# Minibinder mutations against a Chitinophagaceae Rieske domain-containing protein

A helical phenylalanine stood out among the strands and loops of the binding site on this target, a Rieske domain-containing protein from Chitinophagaceae. The starting design, an 87-residue minibinder, paired its first and third strands with two target strands. Nothing was measured in a lab: all structures and outcomes were computed.

Target: MERRKFIVQTATPFLVFCAACSKSGNSTNSSSVDFTIDITNTITTPGSSITRDGVIVVRVNAQNTNSSFIAFQVECTHAANPIVWNQSAQQFNCNLHGSVFSITGAVINGPANRPLKAFNLSLTGNNLRVTG

Starting design: GPPVIEQLTVRYDKRGNFTLYLRYKNSDGDYISFNVRRRLTRRNERRIRRIIRLVRRQVRLYRRGGSRRRLRRLIRRIVRLIELIAA

A model of the two together, with the target as the first chain:
């Protein structure tokens, strides 16, 4: 049980920034995703993530290997709500309807009933390429 | 566009731990998030208080149309504190 809770949100409603996120050059074409992230200055701590082009990329440990990162569609397979990584539980949560997905994108708990689409990762030096 | 903190949530539990969730939009329009859980030490409590003050400052500056350079600088300071917590 939590004894104390502190929440700070932006002056604009949370939903407004989520709507703007969907506008920022995301690829709605299902044919391909291809981008590269510099891991020296982005997603530097276990549990941190970046969302780009409909893909959430998560650092799951402090190592710099291909297995230190995972990448999946950011939208929950039940509804188009963004998922959030929980490092302690090693799971994704969709806070809208309570769906839970594993580190492999498999459904742990509904109402979602399809796994997350996985994306390919290739780390070369400090450049993490995301394709799918 | 101008970078902005979208959410900071800090929760404390009965076992002496806290969770910190931060999400922000960077200048390129990407969403960056941190979700860390650590033991609540005196040092981390001070870091959390500083993060809260900096987030409030960043949001206020954003509302007033502050420069993108200053907005980014505040985010970098916030992220640095989170990285120290997560180290």
């Amino acid at each position: 049980m939590e004894r104390r809770k502190f929440i700070v949100q932006t002056a604009t409603p949370f939903l407004v920034f989520c709507a703007a996120c969907s506008k920022s050059g995301n690829s709605t074409n299902s044919s391909s995703v291809d981008f590269t992230i510099d891991i020296t200055n982005t997603i530097t701590t276990p549990g941190s993530s970046i969302t780009r082009d409909g893909v959430i990329v998560v650092r799951v440990n402090a190592q710099n290997t291909n297995s230190s990162f995972i990448a999946f569609q950011v939208e929950c397979t039940h509804a188009a709500n963004p998922i959030v990584w929980n490092q302690s539980a090693q799971q994704f949560n969709c806070n809208l309807h309570g769906s839970v997905f594993s580190i492999t994108g498999a459904v742990i708990n509904g109402p979602a009933n399809r796994p997350l689409k996985a994306f390919n990762l290739s780390l070369t030096g400090n450049n993490l390429r995301v394709t799918g | 566009g101008p970078p902005v903190i979208e959410q900071l949530t800090v929760r404390y539990d009965k076992r002496g731990n806290f969770t910190l969730y931060l999400r922000y939009k960077n200048s390129d329009g990407d969403y960056i998030s941190f979700n860390v859980r650590r033991r609540l030490t005196r040092r981390n409590e001070r870091r959390i208080r500083r993060i809260i003050r900096l987030v409030r400052r960043q949001v206020r500056l954003y509302r007033r149309g502050g420069s993108r350079r200053r907005l980014r600088r505040l985010i970098r300071r916030i992220v640095r504190l989170i990285e120290l917590i997560a180290a």

Each candidate was built from, and compared with, the best design so far. Residues belong to the binder unless labelled as the target's.

## T9→Q/Y12→R/V55→A/A86→G

On strand 1, T9 grazed target F6 and I7, and Y12 packed against target R4. Helical V55 and A86 rested on target V8 and T45, respectively. This variant was predicted to lose affinity. R12 put like charges together at target R4, while A55 and G86 lost contact, so repulsion and reduced packing may both have contributed.

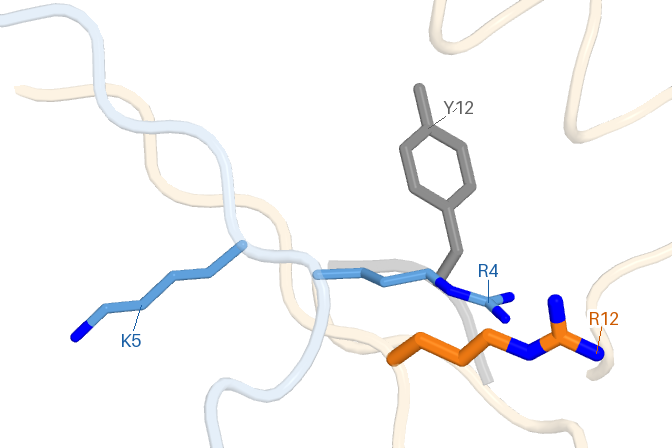
Y12→R beside target R4 and K5, with the old side chain gray, the new one orange and target residues blue. Each close-up shows one of several predicted models, with close polar atoms joined by dashes; some don't hold up in repeat predictions, and the text doesn't count them.

## Y31→K/E83→I

Y31, on strand 3, shared a backbone hydrogen bond with target T51, and E83, on helix 2, hydrogen-bonded to target T44. With these mutations in place, predicted binding fell sharply. No reliable pose emerged. Isoleucine cannot make glutamate's side-chain hydrogen bond, but losing the aromatic ring could also have mattered.

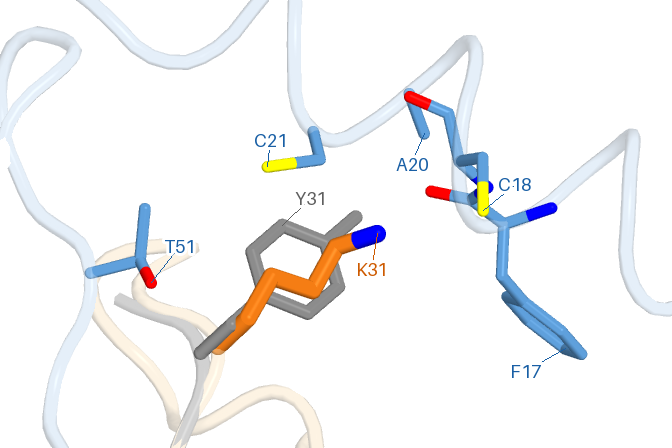
Y31→K, overlaid on the earlier pose, near target F17, C18 and T51.

## Y31→L/E83→D

The same partners of target T51 and T44 were replaced more conservatively. The model suggested that this candidate would bind far worse. L31 kept the backbone bond, the shorter D83 bonded to target T45 instead, and D30 stopped packing on target R52. Backbone pairing and an acidic group were apparently not enough.

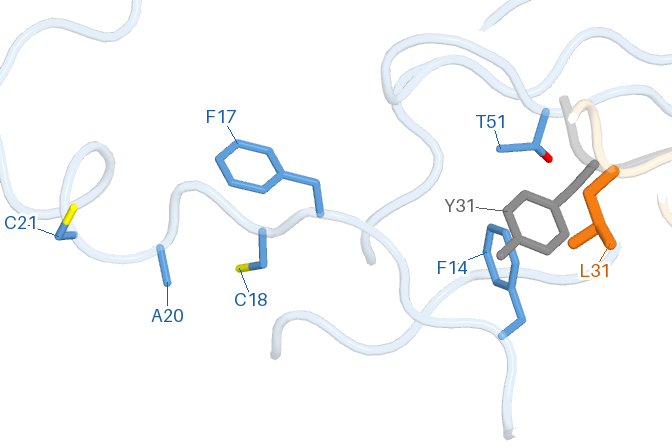
Y31→L near target F14, F17 and T51.

## D13→E/R23→Q/D30→S/R56→L

D13 had no lasting contact, R23 on strand 2 lay against target F14, and R56 on helix 1 against target F6. D30, on strand 3, packed on target I50 and R52 and formed a salt bridge with the latter. The variant seemed, in the model, to bind less strongly. Q23 left target F14, L56 moved to target V8, and S30 kept only target I50. The missing salt bridge was one plausible cost.

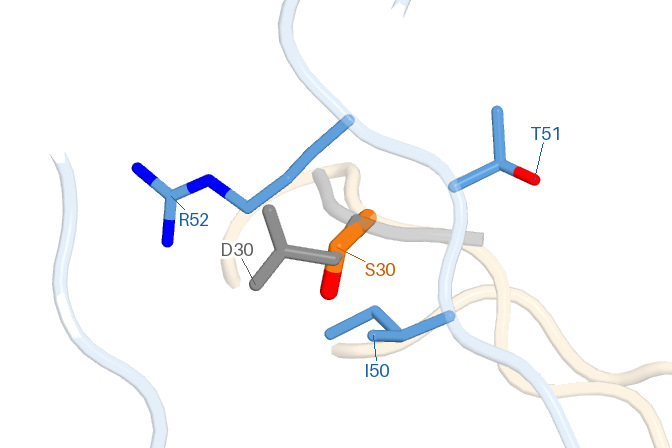
D30→S beside target I50, T51 and R52.

## Y12→F/N35→I

Y12 leaned on target R4, and N35, on strand 3, hydrogen-bonded to the backbone of target W85. The candidate was dropped, with far weaker predicted binding. The model could not place it confidently. Both mutations removed hydrogen-bonding groups, and the amide of N35 was the one with a known partner.

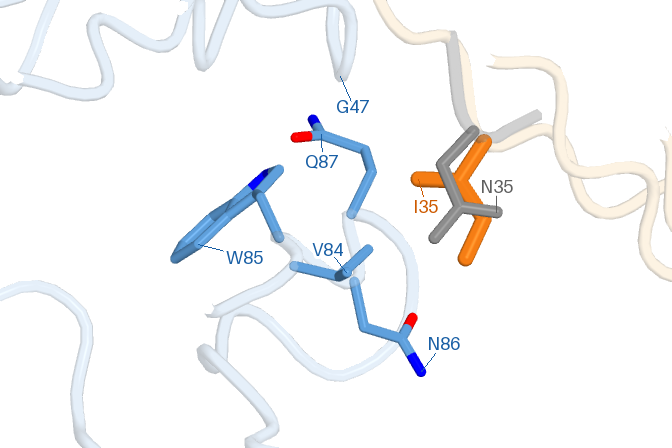
N35→I near target G47, W85 and Q87.

## T9→V/I52→Y/V59→Q/E83→Y

T9 brushed target F6 and I7, helix 1 residues I52 and V59 packed on target F6 and T10, respectively, and E83 bonded to target T44. The modelled complex looked much more loosely bound. Its pose was uncertain, leaving crowding by the two tyrosines as only a guess.

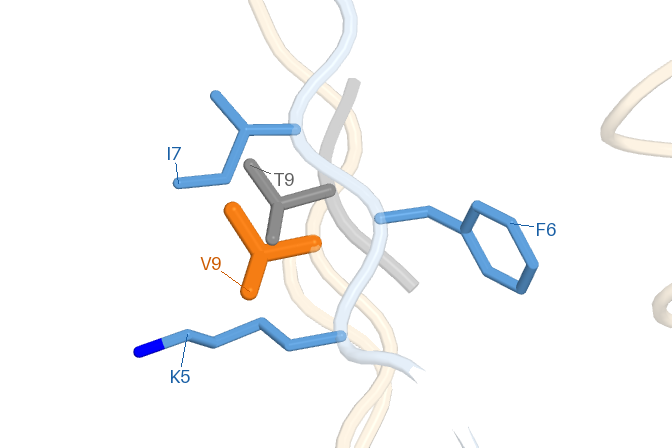
T9→V beside target K5, F6 and I7.

## I32→V/R63→Q

I32, on strand 3, packed against target I50, while R63, on helix 1, just reached target T10. This variant lost predicted affinity. V32 still met target I50, and Q63 had no stable partner. Valine, one carbon smaller, may have covered that hydrophobic neighbour less fully.

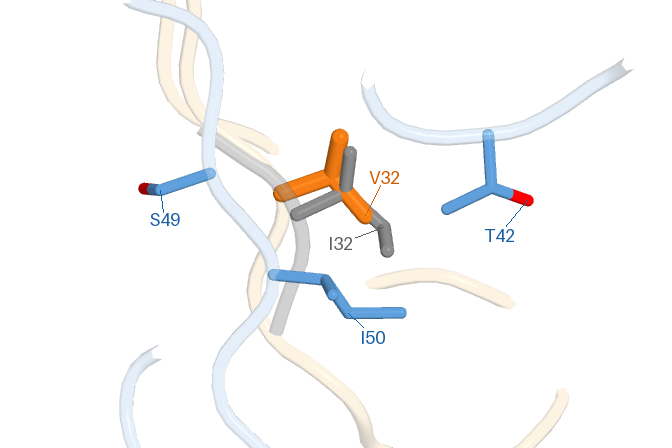
I32→V near target T42, S49 and I50.

## E6→H/T9→E

On strand 1, E6 made a backbone hydrogen bond with target T10, and T9 lightly touched target F6 and I7. With both replaced, computed binding rose, and the pair was carried forward. H6 packed on target F14. E9 packed on target K5 and I7 and formed a salt bridge with that lysine, plausibly suiting this basic stretch. N35 also gained a backbone bond with target G47 and packing on target Q87.

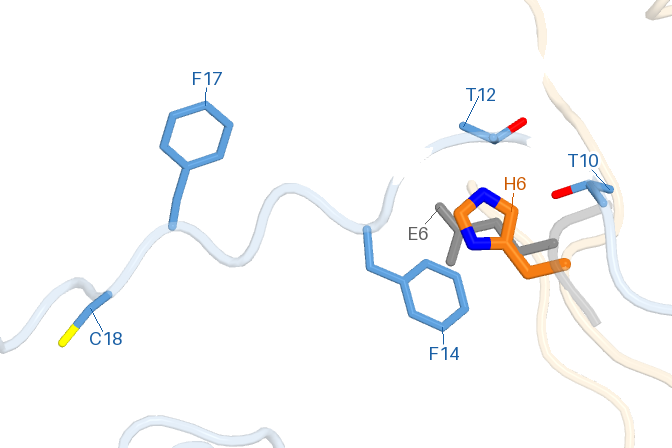
E6→H near target T10, T12 and F14.

## D30→S/F34→T

D30 held the salt bridge to target R52, and F34, further along strand 3, packed on target S48. The candidate was expected to bind far worse. S30 still packed on target I50 and R52, and T34 hydrogen-bonded to target S48. That bond apparently could not replace a charge pair and a broad aromatic surface.

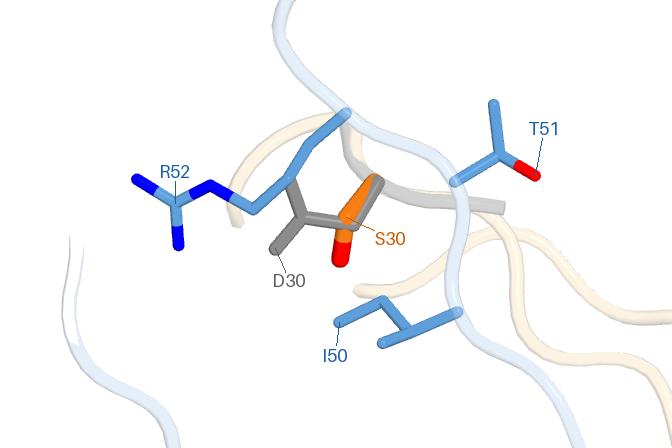
D30→S next to target I50, T51 and R52.

## Q7→R/R23→Q/A86→G

Q7, on strand 1, skimmed target V8 and Q9, R23 now only grazed target F14, and A86 sat against target T45. This variant appeared to bind less strongly in the model. R7 and Q23 made only faint contacts, G86 made none, and N35 lost its recent gains. Glycine removes a methyl group and destabilizes helices, either of which might have hurt.

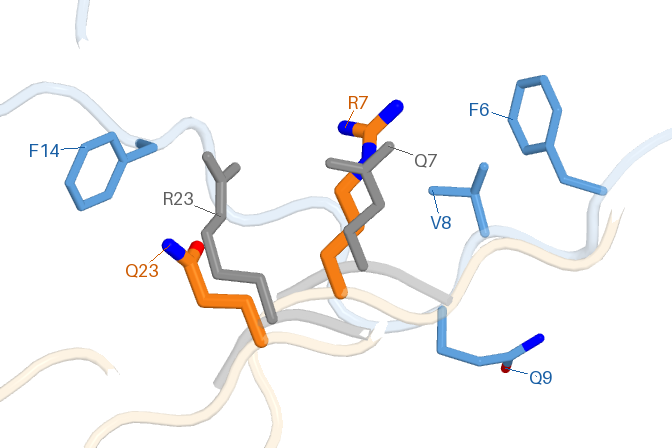
Q7→R and R23→Q near target V8, Q9 and F14.

## R23→M/S33→D

R23 lay at the edge of target F14, while S33, on strand 3, bonded to target S49 through both backbone and side chain. The pair was discarded, as predicted binding was far poorer. M23 found no partner. D33 kept both bonds, but N35 lost target G47 and Q87. A charge within the paired strands may have been costly to shield from water.

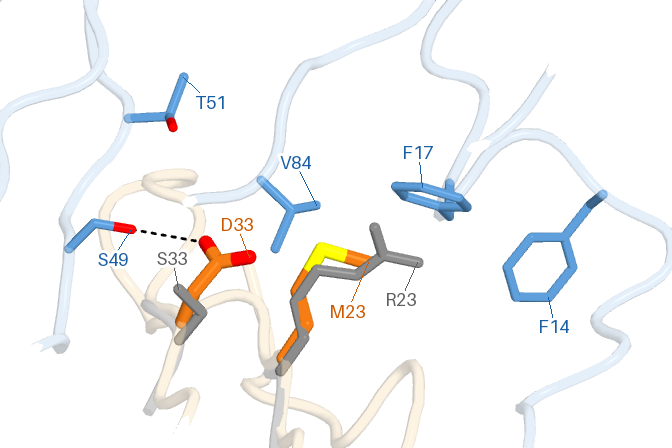
S33→D and R23→M near target S49, T51 and F14.

## L8→I/V10→T/R56→L/E83→Q

L8 and V10 paired strand 1 with the backbones of target V8 and F6, respectively. L8 and R56 packed on target F6, and E83 engaged target T44 and T45. The predicted complex seemed far looser. Without a dependable pose, no single mutation could be blamed, although every candidate that replaced E83 had fared very badly.

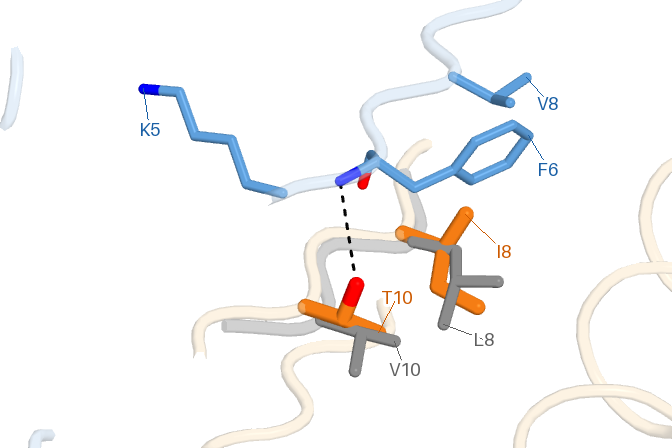
L8→I and V10→T beside target K5, F6 and V8.

## H6→V/E9→R/F34→Y

H6 packed on target F14, E9 paired with target K5, and F34 rested on target S48. This variant roughly kept its predicted affinity and was not adopted. The pose shifted, and V6 and R9 lost contact. Y34 hydrogen-bonded to the backbone of target I43 and T44 and packed on target T44, T45 and S48, perhaps offsetting those losses.

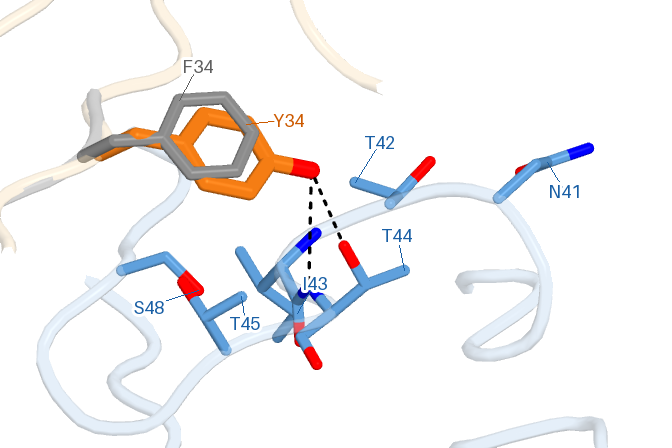
F34→Y near target I43, T44, T45 and S48, with the old binder overlaid on the new pose.

## V10→W/I32→T

V10 was backbone-bonded to target F6, and I32 packed on target I50. With these mutations, modelled binding dropped steeply. No trustworthy pose was found. Tryptophan may have crowded one strand pairing while polar threonine weakened the packing beside the other.

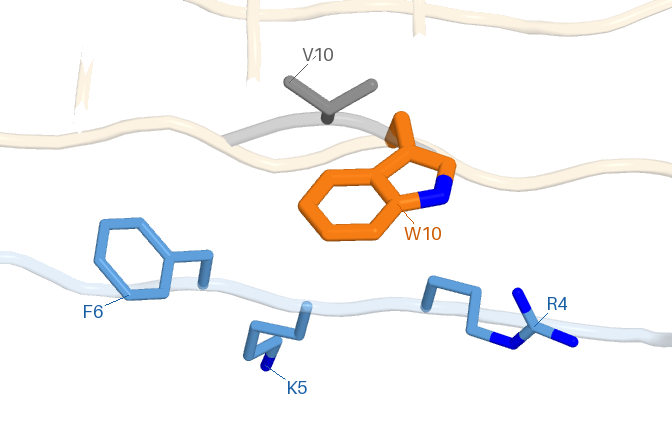
V10→W near target R4, K5 and F6.

## L8→R/R37→L/Y62→H

L8 packed on target F6 and backbone-bonded to target V8. R37, on strand 3, grazed target S88, and Y62, on helix 1, had no steady partner. The candidate was predicted to bind worse. R8 lay along target F6, I7 and V8 without the backbone bond, and L37 and H62 made no lasting contact. A charged side chain probably suited that hydrophobic patch poorly.

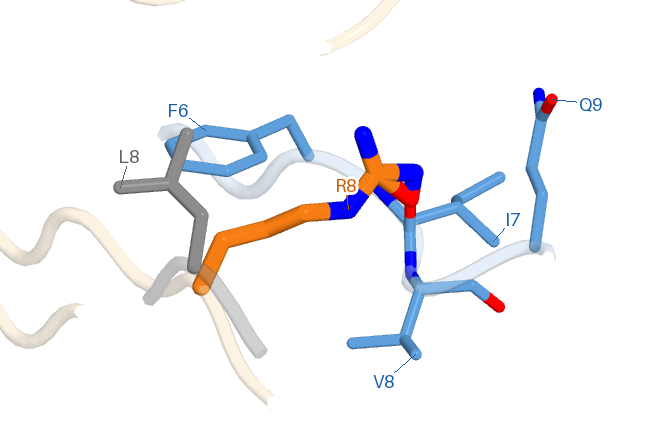
L8→R beside target F6, I7 and V8.

## F34→I/R63→N

F34 packed on target S48, while R63 by now had no regular contact. The computed complex suggested weaker binding. I34 still touched target S48 and N63 stayed unengaged, but S33 lost its side-chain bond and N35 lost target G47 and Q87. The aromatic ring may have helped seat strand 3.

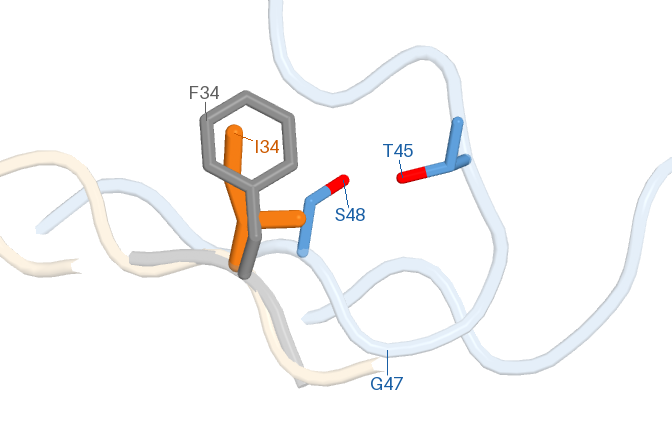
F34→I near target T45, G47 and S48.

## H6→E/R11→T/K14→R/V59→I

H6 packed on target F14, and R11, on strand 1, sat close to the like-charged target R3 and K5. Loop residue K14 touched target M1 and E2, and V59 brushed target V8 and T10. The candidate was kept, with better predicted binding. The restored E6 and new T11 made only light contacts, R14 retained target M1, and I59 touched nothing steadily. Relief of repulsion at position 11 was a plausible, though unisolated, cause.

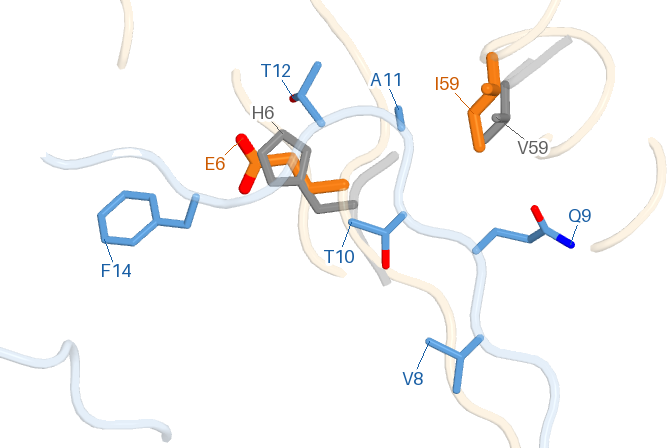
H6→E and V59→I near target V8, T10 and F14.

## Q7→S/R23→L/R72→E

Q7 just touched target Q9, while neither R23 nor R72, on helix 2, had a stable target contact. The modelled complex seemed more tightly bound, and all three mutations were retained. L23 packed on target F14, a natural hydrophobic match, and E6 gained a hydrogen bond to target T10. S7 and E72 made no steady contact, though indirect effects remained possible.

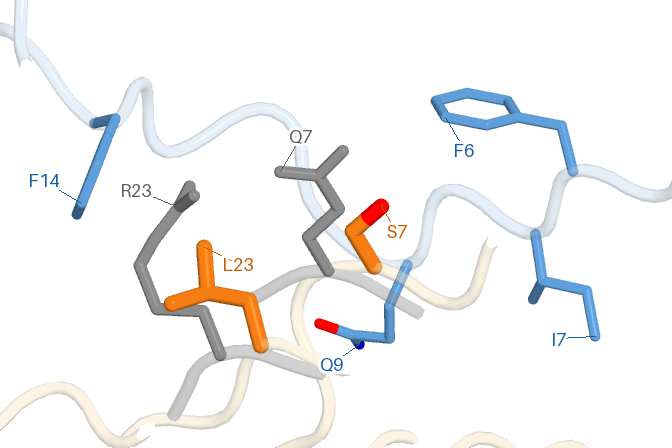
Q7→S and R23→L near target I7, Q9 and F14.

## The resulting design

The best design overall carried Q7→S/T9→E/R11→T/K14→R/R23→L/V59→I/R72→E. Its interface was confidently modelled, and its predicted binding was far better than the starting design's.

Final design: GPPVIESLEVTYDRRGNFTLYLLYKNSDGDYISFNVRRRLTRRNERRIRRIIRLVRRQIRLYRRGGSRRRLERLIRRIVRLIELIAA

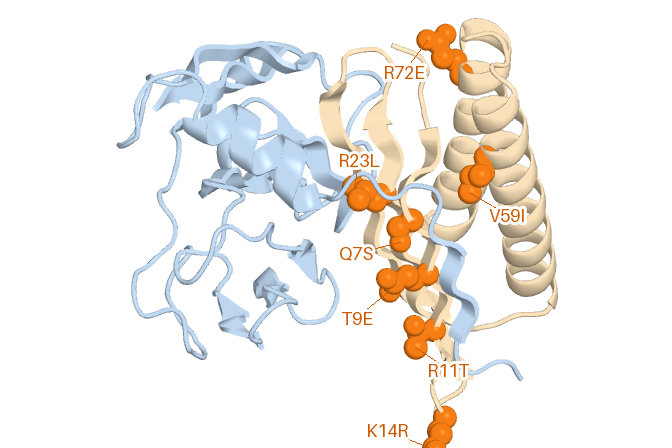
The whole final complex, with the target pale blue, the binder pale orange and side chains that differ from the start as orange spheres.

## What the predictions favored

Strand 3 carried much of the interface, with backbone bonds from Y31, S33 and N35 to target T51, S49 and G47. The predictions favored an acid at position 30 for target R52, isoleucine at 32 for target I50, a small neutral hydrogen bonder at 33, an aromatic ring at 34 and asparagine at 35.

Hydrophobic and aromatic side chains covered the target's helix, with L23 on target F14 and Y31 on target F14 and F17, while Y21 packed on target V84. On helix 2, glutamate at 83 and alanine at 86 suited target T44 and T45. Strand 1 held on through E6 at target T10 and the Y12 backbone at target R3, and did best with acidic or neutral residues at 9 and 11.

Because mutations always came in groups, these preferences remained inferences. The predictions argued against positive charge facing target R3, R4 and K5, charge at positions 8 and 33, extra bulk at 10, shrinking I32 or A86, and replacing D30, Y31 or E83.